# Nanobody variants against a Steinernema autophagy-related protein

The target is an autophagy-related protein from Steinernema, possibly a single domain of it.

Target sequence: MQRVSVFQWEHSLKERLADAEHILTESSGERVPVVVERVSQSNLQPIIRKNHAIPVHWNFMTFIMFVRKWLRLKPEESLVCIVNETIPSMTTTMGEIYKSHKQEDKFVYFHYCEENVFG

Starting nanobody, numbered sequentially along the chain: QVQLQESGGGLVQAGGSLRLSCAASGNISSKRRMGWYRQAPGKEREFVAGITDDQIYYADSVKGRFTISRDNAKNTVYLQMNSLKPEDTAVYYCAARTPHSDNWYWGQGTQVTVSS

This is the structural model for those sequences.
Amino acid sequence: MQRVSVFQWEHSLKERLADAEHILTESSGERVPVVVERVSQSNLQPIIRKNHAIPVHWNFMTFIMFVRKWLRLKPEESLVCIVNETIPSMTTTMGEIYKSHKQEDKFVYFHYCEENVFG
Amino acid sequence: QVQLQESGGGLVQAGGSLRLSCAASGNISSKRRMGWYRQAPGKEREFVAGITDDQIYYADSVKGRFTISRDNAKNTVYLQMNSLKPEDTAVYYCAARTPHSDNWYWGQGTQVTVSS
Repeated sequence: MQRVSVFQWEHSLKERLADAEHILTESSGERVPVVVERVSQSNLQPIIRKNHAIPVHWNFMTFIMFVRKWLRLKPEESLVCIVNETIPSMTTTMGEIYKSHKQEDKFVYFHYCEENVFG
Repeated sequence: QVQLQESGGGLVQAGGSLRLSCAASGNISSKRRMGWYRQAPGKEREFVAGITDDQIYYADSVKGRFTISRDNAKNTVYLQMNSLKPEDTAVYYCAARTPHSDNWYWGQGTQVTVSS
């Protein structure tokens, strides 16, 4: 089951490819293009700029901590980040996730929500 | 140069239906993205449904209950809203985007209120 992407609704494939290729070129491959979107039923704060360049060597745990900082989450507030309807291991690198899950626009898509919204 | 006018909002009881219309005027391309966003009091504007030449998009919260369609002859986009819930209460905005820019055109909005 594929989640709806507002980023894909708002931007054409040509525009998304240009953005992703710019990220890859400007970072000399040290960063990967990532889209981060809120699940529509979530009450978490939206991240206004959805497209990001994320270091390839970050593990998923580091990425989650970064998203928590973006959202200014309190310690008691839960966060789940999903790619292709799965949750990667905390030790998987963003480079590995990108290779496994990038889409035709050269972005990898994460959706976030509270744990109770996911389950 | 593009003007959008929503209509069809109103008060309805939970479980009911409404049909919103958005008439576009001005210089709008047939390949433009047209859709609906909504904004509840105290919340940020959120995507509801959108239509392009080749694809239809729905927010997960409305999938299966709302249907977007368009009539190209009338330059009008419709949102059929079924099984309405109190959380659907919001001002609904029609939106259109030009294909070569980040410019979005917005209507003035139409109020939808769903009572329990």

Every structure and binding outcome described here is a computational prediction, not a measurement.

## 1. R97Y

The binder's R97, in CDR3, forms a salt bridge with target E15 and hydrogen-bonds to the backbone of target E10. With R97Y in place, the target is predicted to be engaged far worse than by the parent sequence, which is still the starting design.

The variant yields no reliable binding geometry. Tyrosine lacks the charge to pair with E15, and its rigid ring probably cannot follow arginine's path to the backbone. R97 stays.

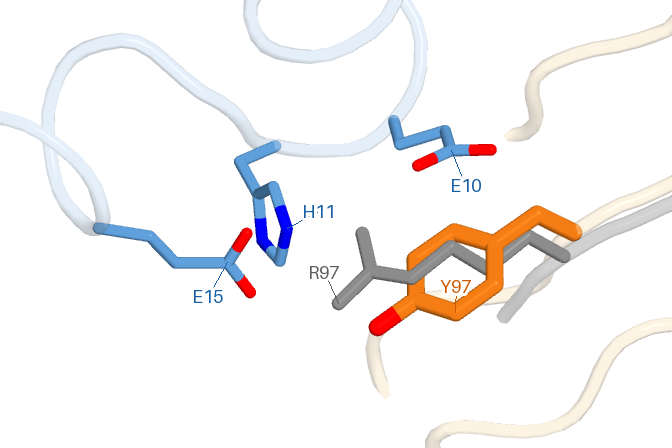
R97Y beside target E10, H11 and E15, with the old side chain in gray, the new one in orange and target residues in blue. The close-ups each come from a single predicted structure, whose polar contacts are dashed; only those that persist from model to model count as bonds in the text.

## 2. Y58D

Y58, in the binder's CDR2, only grazes target V4. The predicted consequence of Y58D for complex formation is little or no difference.

Aspartate grazes V4 too, while the salt bridge between binder E46 and target R38 drops out. Tolerance of such different chemistry suggests that position 58 contributes little directly. The mutation is not kept.

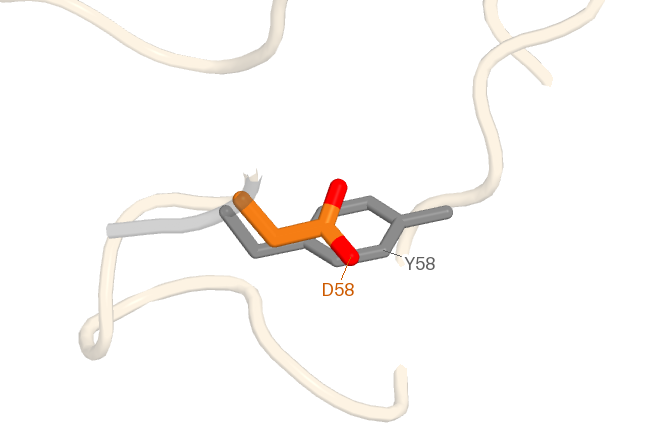
Y58D, with no target residue close enough to be drawn.

## 3. Y57F

The neighboring CDR2 residue, Y57, packs against target V4, Q8 and W9. Following Y57F, the binder is predicted to bind more strongly.

Phenylalanine touches the same residues, so the contacts alone do not explain the gain. The tyrosine hydroxyl may carry a desolvation cost on this largely nonpolar patch, with no hydrogen bond to repay it. Y57F joins the parent sequence.

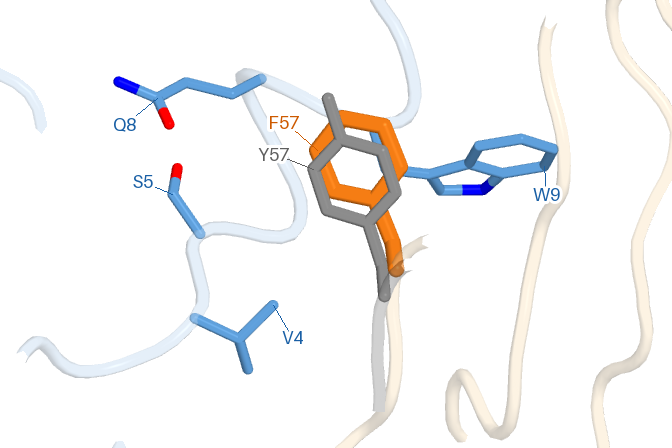
Y57F with target V4, S5, Q8 and W9.

## 4. W104F

The binder's W104, in CDR3, rests against target W9 and E10. With W104F, the binder is expected to bind less tightly.

Phenylalanine keeps both partners. Elsewhere, binder F57 loses target V4, and binder D60 gains a backbone hydrogen bond to target S40. The smaller ring probably covers less surface than the indole and may let the binder shift. W104 stays.

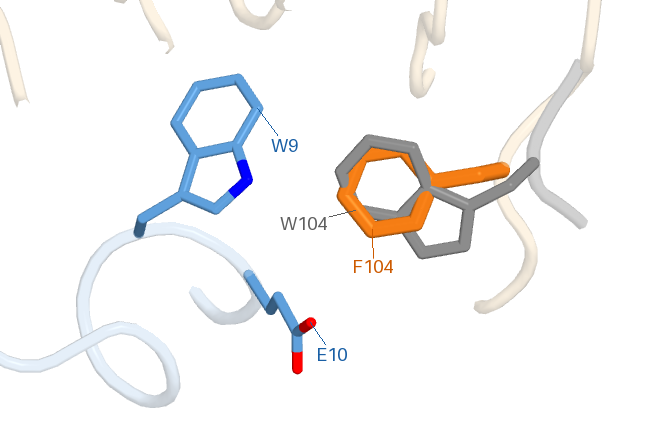
W104F with target W9 and E10.

## 5. G50R

G50, in the binder's CDR2, makes only marginal contact with target W9. Engineered into the parent sequence, G50R greatly loosens predicted binding.

No dependable complex emerges. Glycine's lack of a side chain may be what leaves room for W9, in which case arginine would force both bulk and charge into that space. The mutation is dropped.

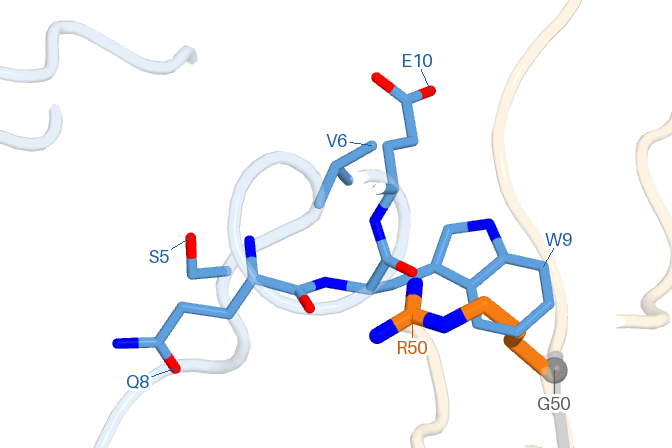
G50R laid onto the parent's pose, with target S5, V6, Q8, W9 and E10.

## 6. G50Y

This variant gives the same binder glycine, at the edge of target W9, an aromatic ring. Provided G50Y is present, the binder's modelled hold on the target loosens sharply.

Again, the binder has no trustworthy placement. Since a neutral aromatic residue fares as poorly as a charged one, crowding is the likeliest shared cause. G50 stays.

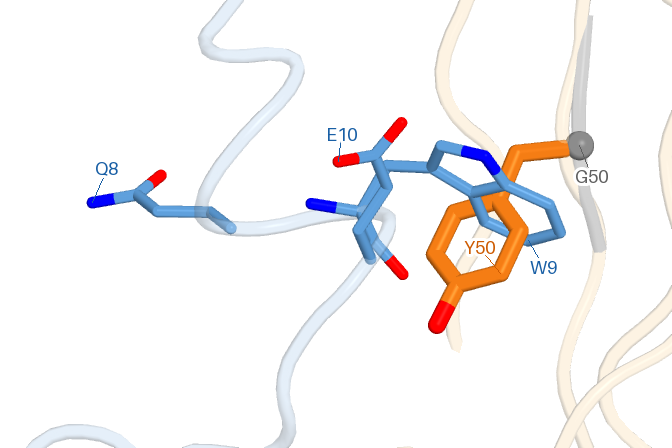
G50Y laid onto the parent's pose, with target Q8, W9 and E10.

## 7. A59I

The binder's A59, in CDR2, just brushes target V4. With A59I in place, the target is predicted to be engaged better than by the parent sequence.

Isoleucine packs against S40, in a target loop. A larger, branched side chain plausibly fills space that alanine leaves empty. A59I is carried forward with Y57F.

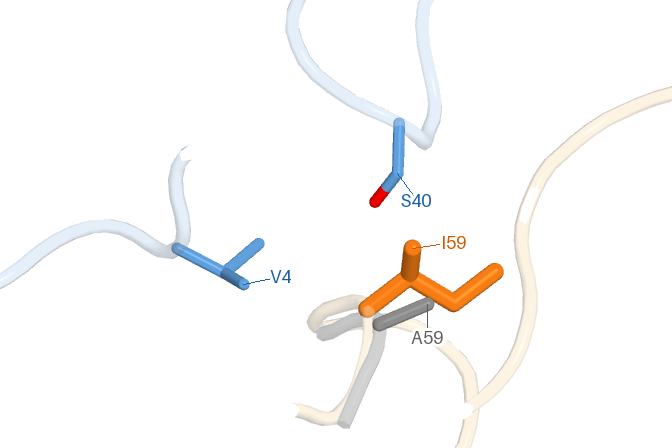
A59I with target V4 and S40.

## 8. R32W

R32, in the binder's CDR1, has no persistent contact with the target. For R32W, the computed effect on complex formation is negligible.

Tryptophan finds no lasting partner either. The position seems to lie outside the interface, where a large hydrophobic surface has nothing to bury against. R32 stays.

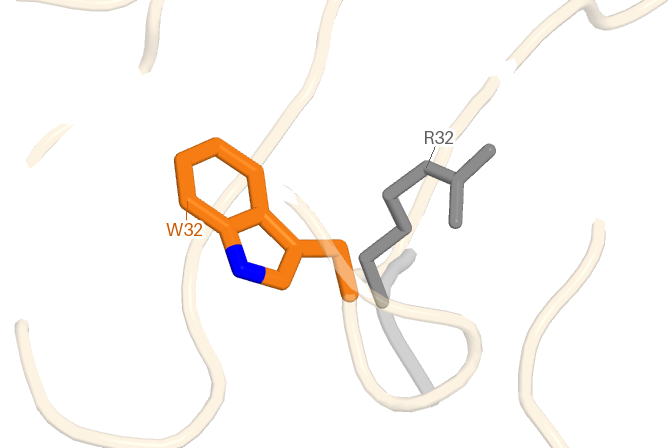
R32W, with no target residue near enough to be shown.

## 9. D102R

The binder's D102, in CDR3, also lacks a steady partner on the target. Following D102R, predicted binding is stronger.

Arginine lies against target E15 and forms a salt bridge with target D19, both on an acidic stretch of helix. Binder R33 now packs on target S12, though it also approaches the like charge of target R16. The reversal probably helps by replacing a negative charge near acidic residues with a positive one long enough to reach them. D102R joins the parent sequence.

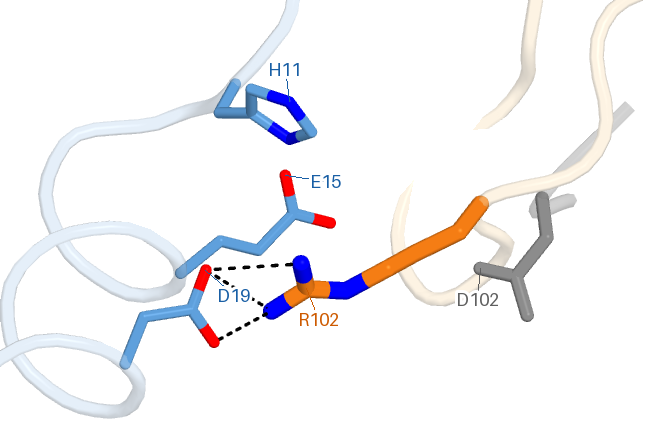
D102R with target H11, E15 and D19.

## 10. I51T

I51, in the binder's CDR2, lightly touches target W9. With I51T, the binder is expected to bind about as tightly as before.

Threonine is just as peripheral to W9, which probably explains the indifference. The salt bridge from binder E46 to target R38 returns, and binder R33 is no longer close to target R16, with no net benefit. I51 stays.

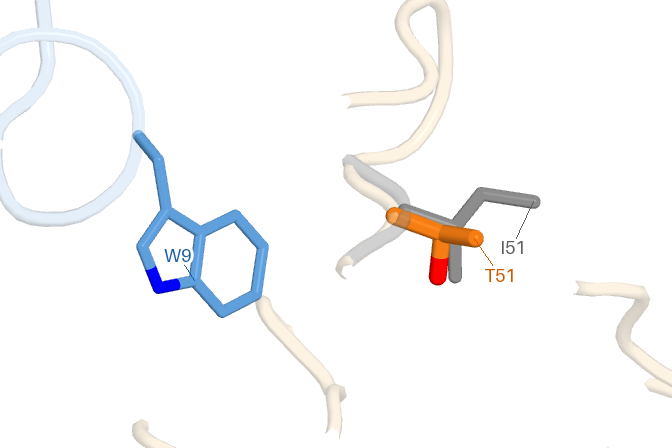
I51T with target W9.

## 11. R97L

In the parent sequence, binder R97 still pairs with target E15 and hydrogen-bonds to the backbone of target E10. Introducing R97L greatly loosens predicted binding.

Leucine packs on E10 but makes neither polar interaction. Binder R102 also loses its packing on E15, and binder R33 moves clear of target R16. Together with R97Y, this suggests that the site needs arginine's charge and hydrogen bonding, for which bulk is no substitute. R97 stays.

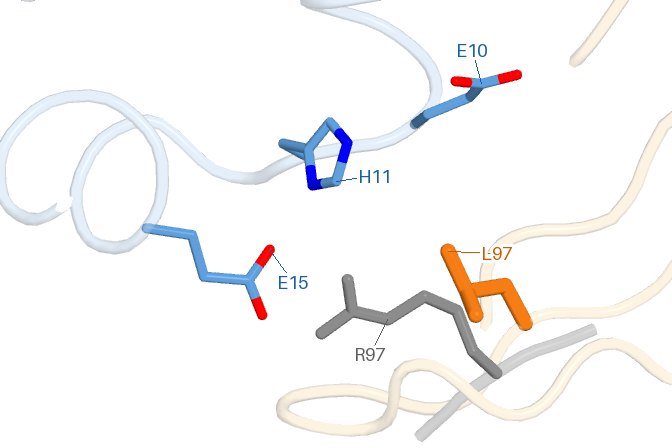
R97L with target E10, H11 and E15.

## 12. R33L

The binder's R33, in CDR1, hydrogen-bonds to the backbone of target W9 and H11, packs on W9 and S12, and sits near the target's positively charged R16. With R33L present, the binder's modelled hold on the target loosens sharply.

Leucine retains only the packing on W9. Neither removing the like charge nor regaining the salt bridge from binder E46 to target R38 compensates. The position probably needs a hydrogen-bond donor and more reach than leucine offers. The mutation is dropped.

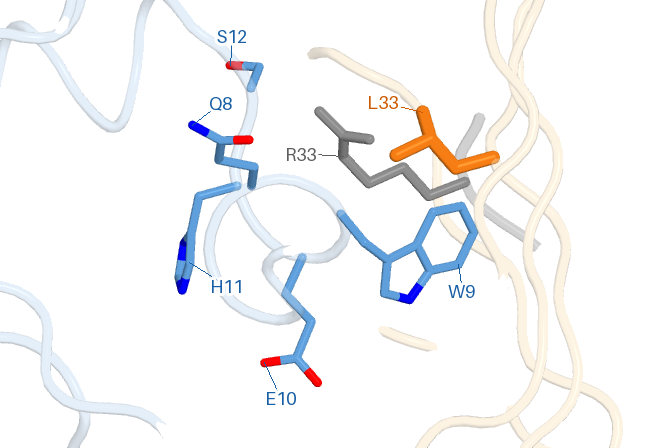
R33L with target Q8, W9, E10, H11 and S12.

## 13. I28V

I28, in the binder's CDR1, makes no consistent target contact. With I28V in place, the target is predicted to be engaged about as well as by the parent sequence.

Valine also stays off the interface. Elsewhere, binder E46 and D60 form salt bridges with target R38 and R3, respectively, and binder I59 packs on target S40. These contacts come and go between models, so they are weak evidence of improvement. I28 stays.

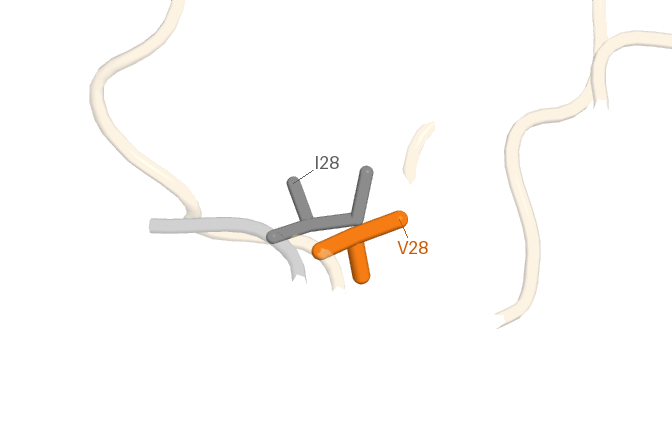
I28V, with no target residue close enough to appear.

## 14. I59T

In the current model of the parent sequence, binder I59 only skims target V4. The predicted consequence of I59T for complex formation is no appreciable change.

Threonine lightly touches target V4 and S40. Like isoleucine, it is β-branched and larger than alanine, so shape may matter more here than hydrophobicity or firm packing on S40. I59 stays.

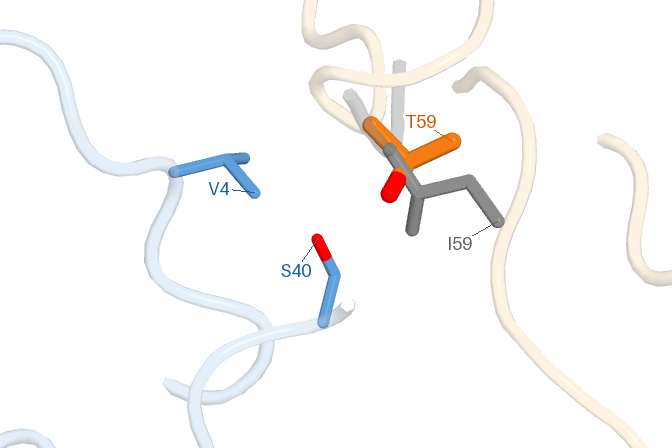
I59T with target V4 and S40.

## 15. R33W and Y58I

This variant carries two mutations. Binder R33 hydrogen-bonds to the backbone of target W9 and H11 and packs on W9 and S12, close to target R16, while binder Y58 grazes target V4. Following R33W and Y58I, the binder is predicted to bind more strongly.

W33 keeps the hydrogen bond to the W9 backbone, loses the one to H11, and packs across W9, H11 and S12. I58 still only grazes V4. Binder E44 and I59 gain packing on target I48 and S40, respectively, and the salt bridge from binder E46 to target R38 reappears.

Unlike leucine, tryptophan offers a donor and a broad surface, and unlike arginine, it brings no positive charge near R16. That is a plausible explanation, but neither mutation is tested alone, so neither can be given the credit. Both join the parent sequence.

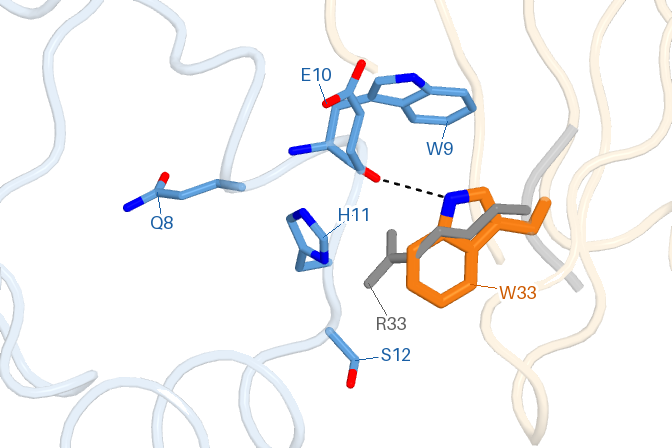
R33W with target Q8, W9, E10, H11 and S12.

## 16. G35K

G35, in the binder's CDR1, is in faint contact with target W9. With G35K, the binder is expected to bind far less tightly.

The variant has no credible bound arrangement. As at position 50, a long side chain probably intrudes on the space W9 needs, although burying a charge could also contribute. G35 stays.

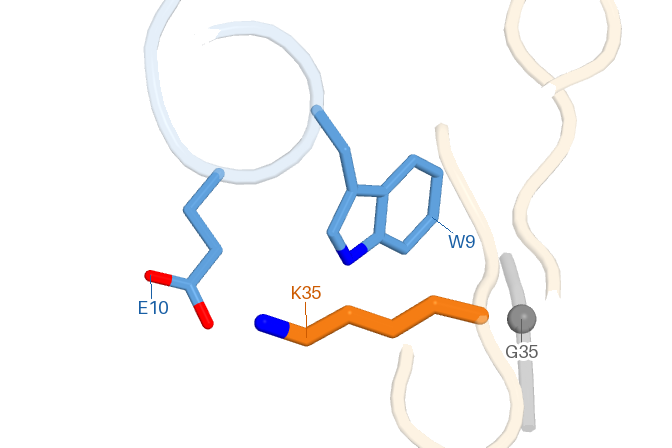
G35K laid onto the parent's pose, with target W9 and E10.

## The final design

The best design is variant 15, carrying R33W, Y57F, Y58I, A59I and D102R. It is predicted to bind far better than the starting nanobody, and its interface is modelled with confidence.

Final sequence: QVQLQESGGGLVQAGGSLRLSCAASGNISSKRWMGWYRQAPGKEREFVAGITDDQIFIIDSVKGRFTISRDNAKNTVYLQMNSLKPEDTAVYYCAARTPHSRNWYWGQGTQVTVSS

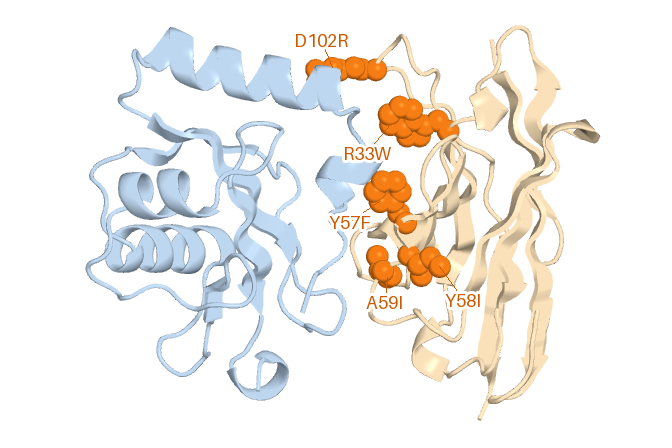
The final complex, with the target in pale blue, the binder in pale orange and the side chains that differ from the start as orange spheres.

## What this target wants from a binder

The predictions favor a largely aromatic pocket around target W9, built from binder W33, F47, T52, F57 and W104, with Y37 hydrogen-bonding to target W9 and E10. Phenylalanine is preferred to tyrosine at 57, and tryptophan to phenylalanine at 104. Position 33 appears to need a large side chain that can donate a hydrogen bond to the target backbone.

Beside this pocket, the predictions favor positive charge facing the acidic helix, with binder R97 paired to target E15 and binder R102 to target D19. Near target V4 and S40, a branched residue at binder position 59, isoleucine or threonine, is favored over alanine. Binder E44, E46, D60 and S61 extend the interface over target R38, S40, Q41, P46 and I48, though none is tested by mutation. The substitutions tried alone at binder positions 28, 32, 51 and 58 make little difference.

The changes to avoid, according to the predictions, are large side chains at binder G35 and G50, leucine at 33, and uncharged replacements for R97.